Nanobody variants against an HTH hxlR-type domain-containing protein

The starting design was a 120-residue nanobody modelled against a mostly helical surface of an HTH hxlR-type domain-containing protein, with all three CDR loops in contact. Every structure here was computed, and each effect on binding reflects how a prediction model judged the interface, with nothing measured.

Target sequence: MNQSMTYEEFQKQVGSVILTENGNCPVTPVVQMLQGKWKLQIIYELCIQSPIRFGELKKMLKPITNTMLTNALKELEGDGLVHREQYNEIPPRVEYSLTDKGTDLLPIFYAISQWGMKYIP

Starting design: EVQLVESGGGLVQPGRSLTLSCAASGFTISGLLMGWYRQAPGKQRELVAAILSRSTIYIDSVRGRFTISRDNAKNSIYLQMNSLRPEDTALYYCARVALFFPDGGEKNYWGQGTQVTVSS

Co-folded model of the target and the binder:
Amino acid sequence: MNQSMTYEEFQKQVGSVILTENGNCPVTPVVQMLQGKWKLQIIYELCIQSPIRFGELKKMLKPITNTMLTNALKELEGDGLVHREQYNEIPPRVEYSLTDKGTDLLPIFYAISQWGMKYIP
Amino acid sequence: EVQLVESGGGLVQPGRSLTLSCAASGFTISGLLMGWYRQAPGKQRELVAAILSRSTIYIDSVRGRFTISRDNAKNSIYLQMNSLRPEDTALYYCARVALFFPDGGEKNYWGQGTQVTVSS
Repeated sequence: MNQSMTYEEFQKQVGSVILTENGNCPVTPVVQMLQGKWKLQIIYELCIQSPIRFGELKKMLKPITNTMLTNALKELEGDGLVHREQYNEIPPRVEYSLTDKGTDLLPIFYAISQWGMKYIP
Repeated sequence: EVQLVESGGGLVQPGRSLTLSCAASGFTISGLLMGWYRQAPGKQRELVAAILSRSTIYIDSVRGRFTISRDNAKNSIYLQMNSLRPEDTALYYCARVALFFPDGGEKNYWGQGTQVTVSS
């Protein structure tokens, strides 16, 4: 990024966020990926402790049900944010962690938390 | 037994640099959100920097001057502090980070800390 660039120069160089080639705002697909009752909370808990087992994660997210957590984890895995690892010991151990793509959300979550602590009582 | 041993503090003049080290034992830091907190006299403990895998956070007052890093093989994290200012004077602690508790939470494990004093 050029440090001497005016706002108008920036817009000419990269275009408006609203005026992408397909009319898509780059923020919209990120918001859509993270939508859902539990996804942000799951990602946050995985930022705090990773890897973690299903039952331990469920305890942190009450009153989430087994079905809600299973479905949210499947969606997060499908979006490449969460990694599921099964260890073939007896009994089998399954752990969840953030992928590299998922851990890159950490600064964003920090910014959201700072905004929330300031504006939401 | 869980232990976090901070070291590397000292008395330095403004504008100088220090490197803090934190050696953890009794648990593995890999996969955990780890970080540095500081507490100035009469103030609450505050987060300074945090690291998870390759992702880092810094508070605004230290961004660009401080760099957090980790060495999983040594089970350690570090804080490189450049361009030190008098307001950086504090007792520095490493800990697991609790983002919803700005002071890191009372139920966290806290070592002895390492004193950094920036004075002319």

Numbering is sequential along each chain and follows no antibody scheme. In CDR1, binder G31 made a backbone hydrogen bond with target S50, and binder L33 rested against target L106. CDR2 lay across target C47, T103, L106 and Y110, with binder R54 forming salt bridges to target D100 and D104. Binder framework residue L47 also met target Y110, while F100 and P102 in CDR3 reached target Y44 and M117, respectively.

The first trial, L99G, replaced a CDR3 leucine that only grazed target Y44, L106 and Y110. The predicted binding verdict was an improvement, and this became the best design so far. The glycine lay lightly against target Y44 and I48. Binder S53, I57 and F100 gained contact with target T103, P107 and L106, respectively, although binder G31 lost its hydrogen bond. Removing a side chain that contributed little may have let the loops settle closer.

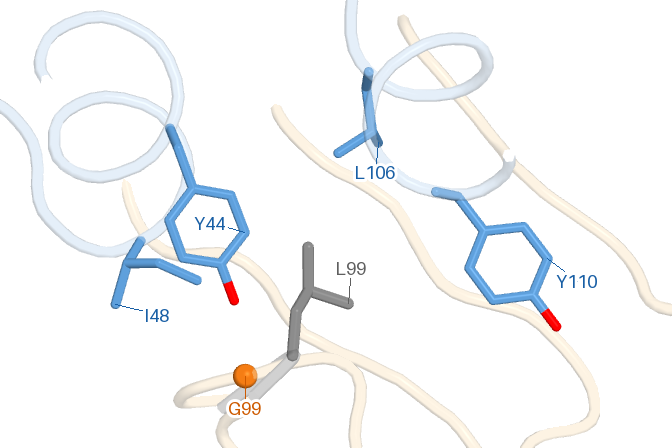
L99G with target Y44, I48, L106 and Y110, showing the old side chain in gray, the new one in orange and target residues in blue. Each close-up shows one of several predicted models, with close polar atoms joined by dashes; the text counts only contacts that most of the models share.

A98R changed the neighbouring CDR3 alanine, which brushed target I48. In this variant, the binder's predicted hold was about the same, and alanine was kept. Arginine made the same faint contact, suggesting that its length and charge found no partner.

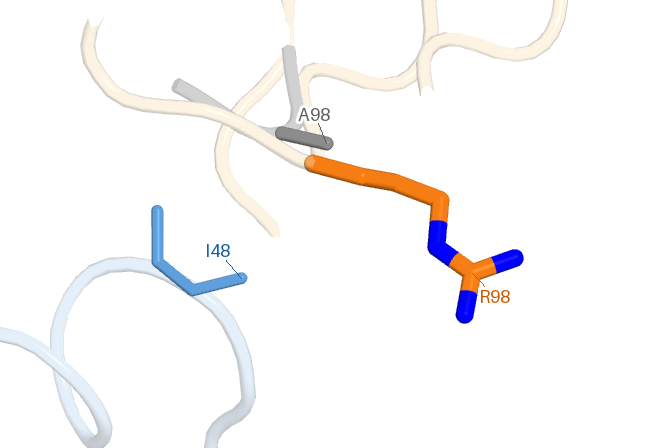
A98R beside target I48.

S53A removed the hydroxyl from a CDR2 serine resting against target T103. The prediction placed it level with the best design so far, and it was not carried forward. Alanine preserved the contact, so the hydroxyl was probably dispensable.

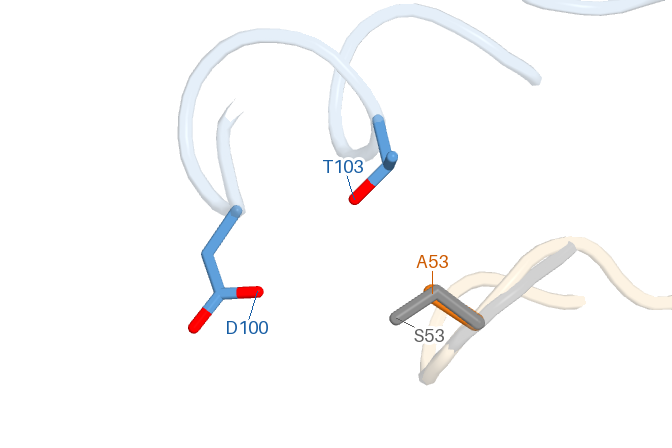
S53A with target D100 and T103.

P102M replaced the CDR3 proline that lay against target M117. The computed verdict was improved binding, making L99G/P102M the best design so far. Methionine reached both Y110 and M117 on the target. CDR1 also engaged differently: binder L32 met target Q49 and S50, and binder L33 formed a backbone hydrogen bond with target C47. In exchange, binder L47 left target Y110 and binder F100 left target Y44. A long, flexible, nonpolar side chain plausibly suited the aromatic ring and methionine on this helix, and lifting proline's backbone constraint may also have helped.

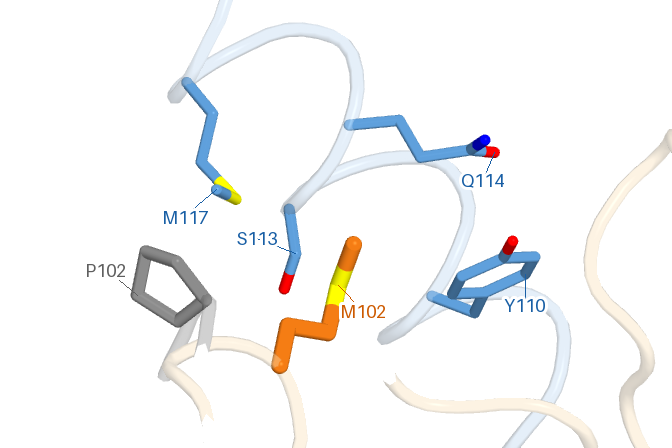
P102M with target Y110, S113, Q114 and M117, the old binder overlaid on the new pose.

G99S added a small polar side chain where the binder's glycine made a backbone hydrogen bond to target Y44. The variant's modelled hold was much weaker, so glycine stayed. Serine only skimmed target Y44 and I48, without that bond. Binder L33 lost target C47 and binder L32 lost target S50, despite gains by binder L47 and F100. The loop may have needed either the close approach or the backbone angles that glycine allows.

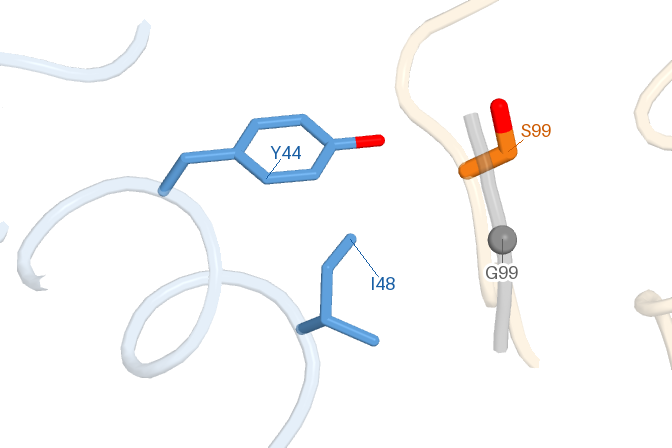
G99S with target Y44 and I48.

T56M lengthened a CDR2 residue in marginal contact with target P107. Modelling ranked it alongside the best design so far, which was retained. Methionine made no more of that contact than threonine had, as might be expected at the rim of an interface.

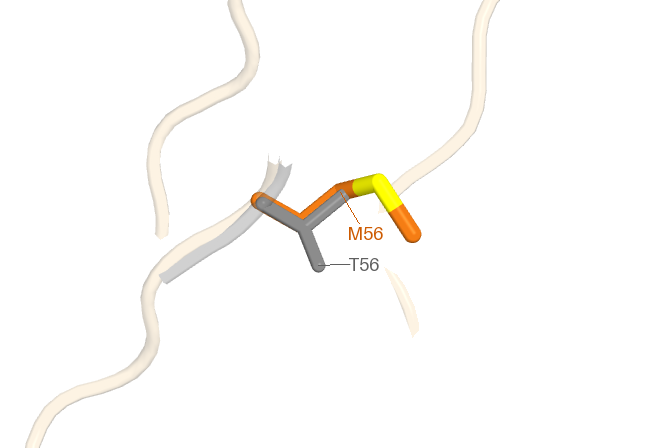
T56M, with no target residue near enough to be drawn.

G99F put an aromatic ring on the CDR3 position whose backbone bonded to target Y44. Predicted binding worsened sharply, and the substitution was dropped. Phenylalanine hardly met Y44, the hydrogen bond disappeared, and CDR1 lost packing against target C47, Q49 and S50. With leucine, serine and phenylalanine all ranking below glycine, the likely difficulty was having a side chain here at all.

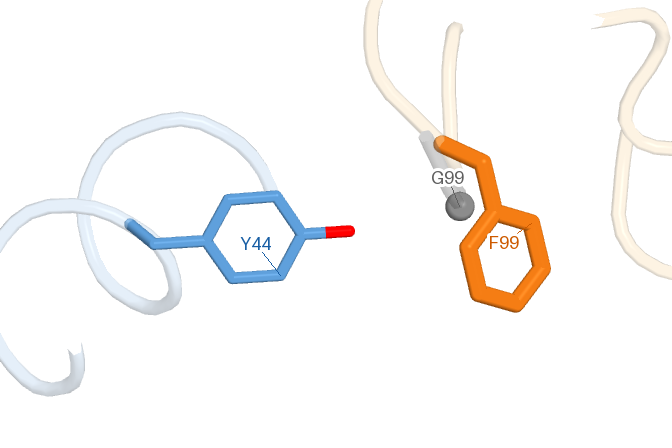
G99F beside target Y44.

S55M replaced a CDR2 serine that hydrogen-bonded to the backbone of target T103. The binder's expected hold was essentially unchanged, and serine remained. Methionine gave up the bond but lay against target Q3, D104, L106 and P107. The broader packing may have roughly repaid the lost polar interaction.

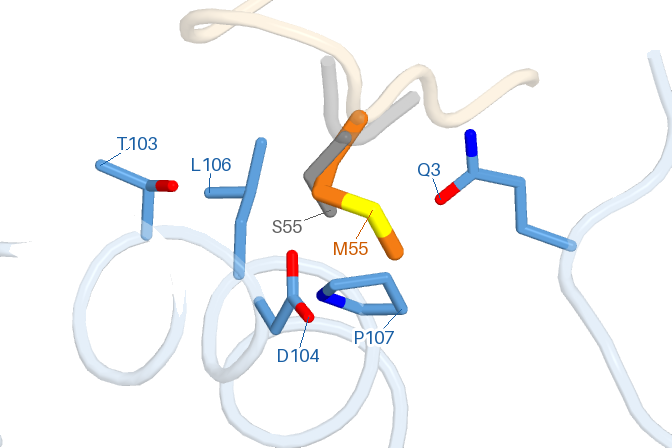
S55M with target Q3, T103, D104, L106 and P107.

L33V shortened the CDR1 leucine that nestled among target C47, I48 and L106 and shared a backbone hydrogen bond with C47. The prediction put it far below the best design so far, and leucine was kept. The variant could not be placed reliably on the target, so its contacts offered no explanation. One possibility is that valine, shorter and branched nearer the backbone, could not fill the same nonpolar space.

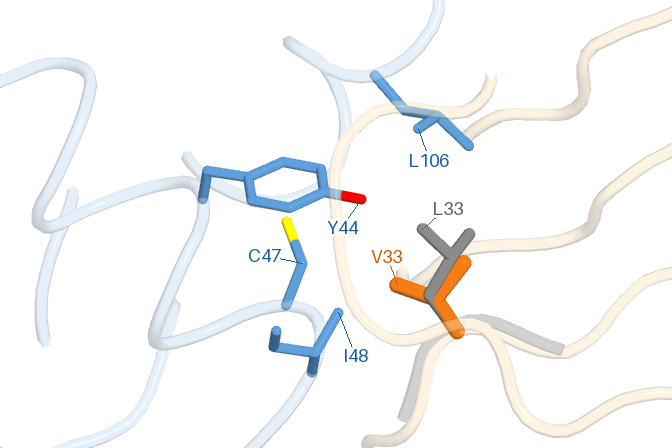
L33V overlaid on the earlier design's pose, with target Y44, C47, I48 and L106.

R54N removed the charge from a CDR2 residue that leaned on target D100 and formed a salt bridge with target D104. The computed binding verdict was steady, and arginine stayed. Asparagine had no consistent target contact, while binder F101 picked up target F109. The salt bridge may have been worth little, as is common for those exposed to water, or the added packing may have offset its loss.

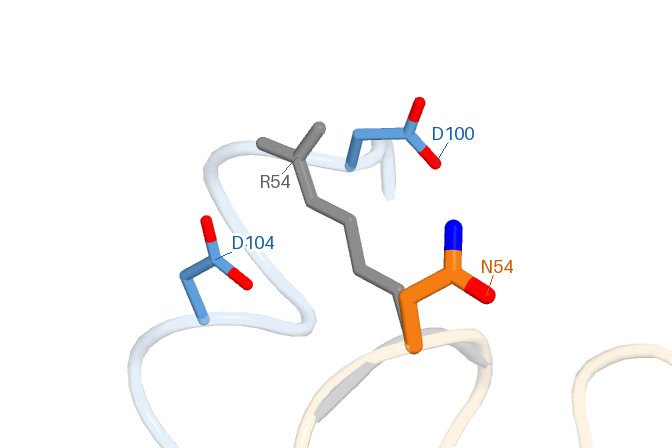
R54N with target D100 and D104.

M102S put a short polar residue in place of the CDR3 methionine spanning target Y110 and M117. In this variant, the predicted hold was far weaker, so methionine was retained. Serine found no lasting contact, and binder L32, L33 and V97 lost their packing against target S50, C47 and I48, respectively. Binder F100 returned to target Y44, as it had sat with proline at 102. This suggested that methionine's benefit depended on its nonpolar reach, beyond simply replacing proline.

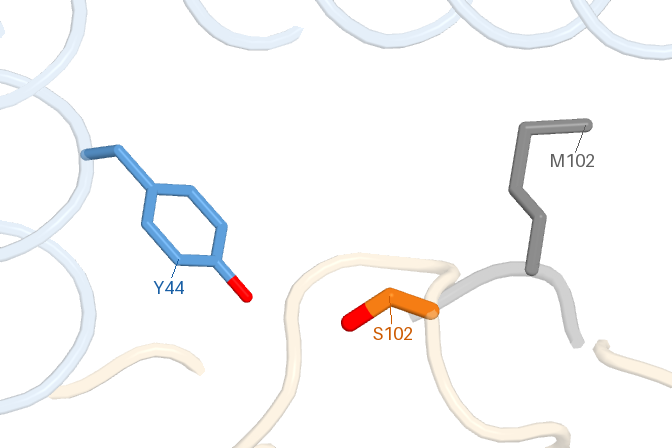
M102S with target Y44, the old binder overlaid on the new pose.

T56Y tried an aromatic side chain at the CDR2 threonine that grazed target P107. It was computed to be about level with the best design so far and was not adopted. Tyrosine only brushed target L106 and P107. As with methionine, the extra bulk apparently found little to engage.

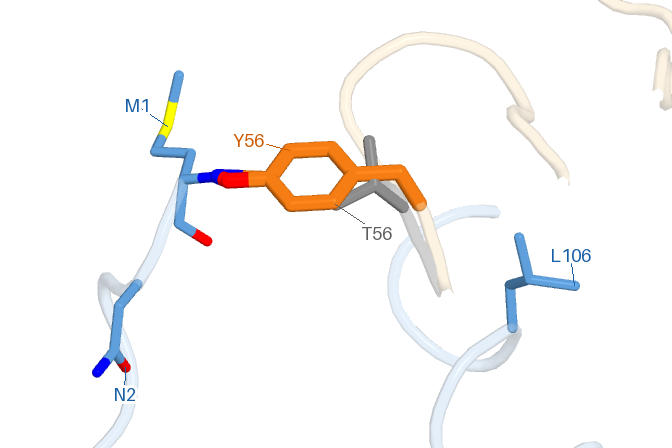
T56Y with target M1, N2 and L106.

F101R replaced a CDR3 phenylalanine that sat against target Y44 and Y110 and made a backbone hydrogen bond to Y44. The predicted verdict was much worse binding, and phenylalanine stayed. Arginine kept only a glancing contact with Y44, and CDR1 lost contacts with target C47 and S50. A flexible, charged side chain was probably a poor substitute for a nonpolar ring against these tyrosines.

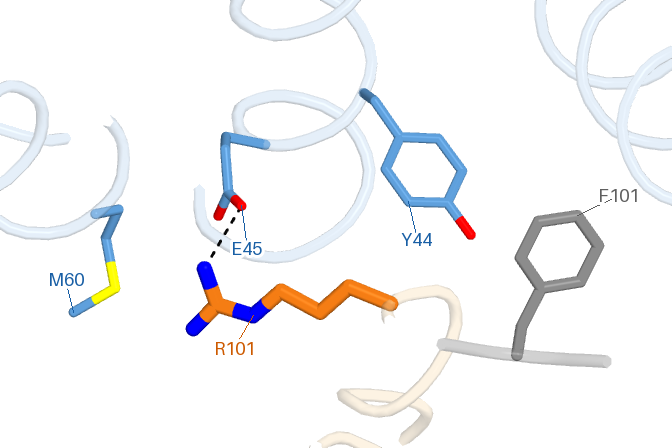
F101R with target Y44, E45 and M60, the old binder overlaid on the new pose.

F101Y added a hydroxyl to that same binder ring beside target Y44 and Y110. The variant's modelled hold was much weaker, and it was set aside. Tyrosine lost those contacts and merely skimmed target M117. Binder R96 gained a hydrogen bond to the backbone of target I48, but CDR1 lost its bond with target C47 and its packing against Q49 and S50. The site may have had no room or polar partner for the hydroxyl, forcing the binder to shift.

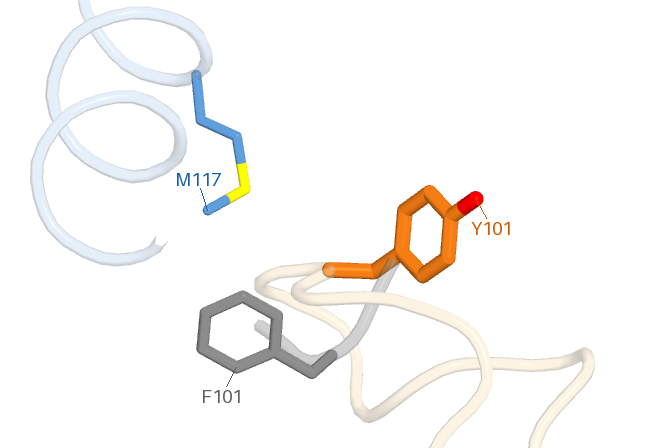
F101Y with target M117, the old binder overlaid on the new pose.

I59P changed a CDR2 isoleucine that scarcely reached target Y110. The prediction placed it level with the best design so far, so isoleucine remained. Proline kept the faint contact, and binder S55 gained a hydrogen bond to target D104. The position seemed peripheral enough to accept a more constrained backbone.

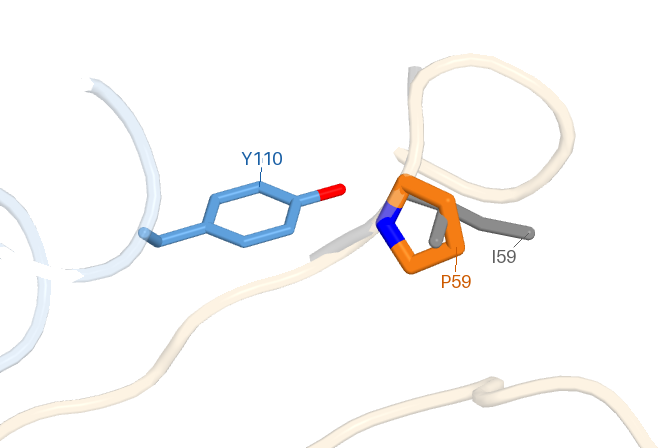
I59P beside target Y110.

The best design overall was L99G/P102M. Its predicted binding ranked far above that of the starting design, and its interface was modelled with moderate confidence.

Final design: EVQLVESGGGLVQPGRSLTLSCAASGFTISGLLMGWYRQAPGKQRELVAAILSRSTIYIDSVRGRFTISRDNAKNSIYLQMNSLRPEDTALYYCARVAGFFMDGGEKNYWGQGTQVTVSS

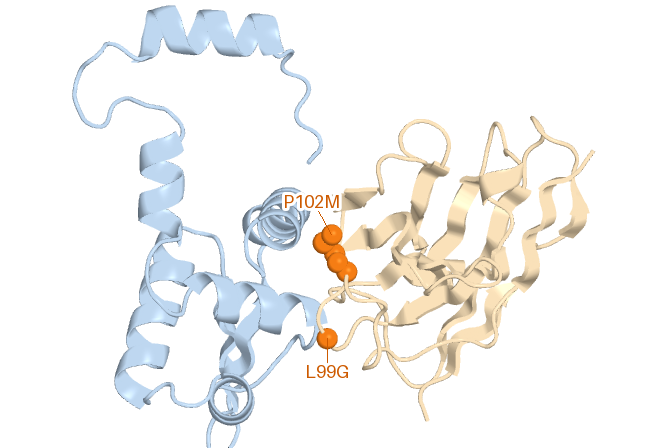
The whole final complex, with the target in pale blue, the binder in pale orange and the L99G/P102M positions as orange spheres.

Against this target, the predictions favored a largely nonpolar interface secured by backbone hydrogen bonds. In CDR3, they favored glycine at 99 for the approach to target Y44, phenylalanine at 101 against target Y44 and Y110, and a long nonpolar methionine at 102 across target Y110 and M117. In CDR1, they favored leucine at 33 against target C47, I48 and L106. These loops appeared coupled, since unfavorable CDR3 substitutions repeatedly cost CDR1 contacts. Binder L52 and I57 added packing around target L106, but were never varied.

The changes to avoid, by these predictions, were a side chain at binder position 99, a charge or even a hydroxyl at 101, a short polar residue or proline at 102, and valine at 33. Binder positions 53, 54, 55, 56, 59 and 98 tolerated the substitutions tried, with no clear gain in predicted binding.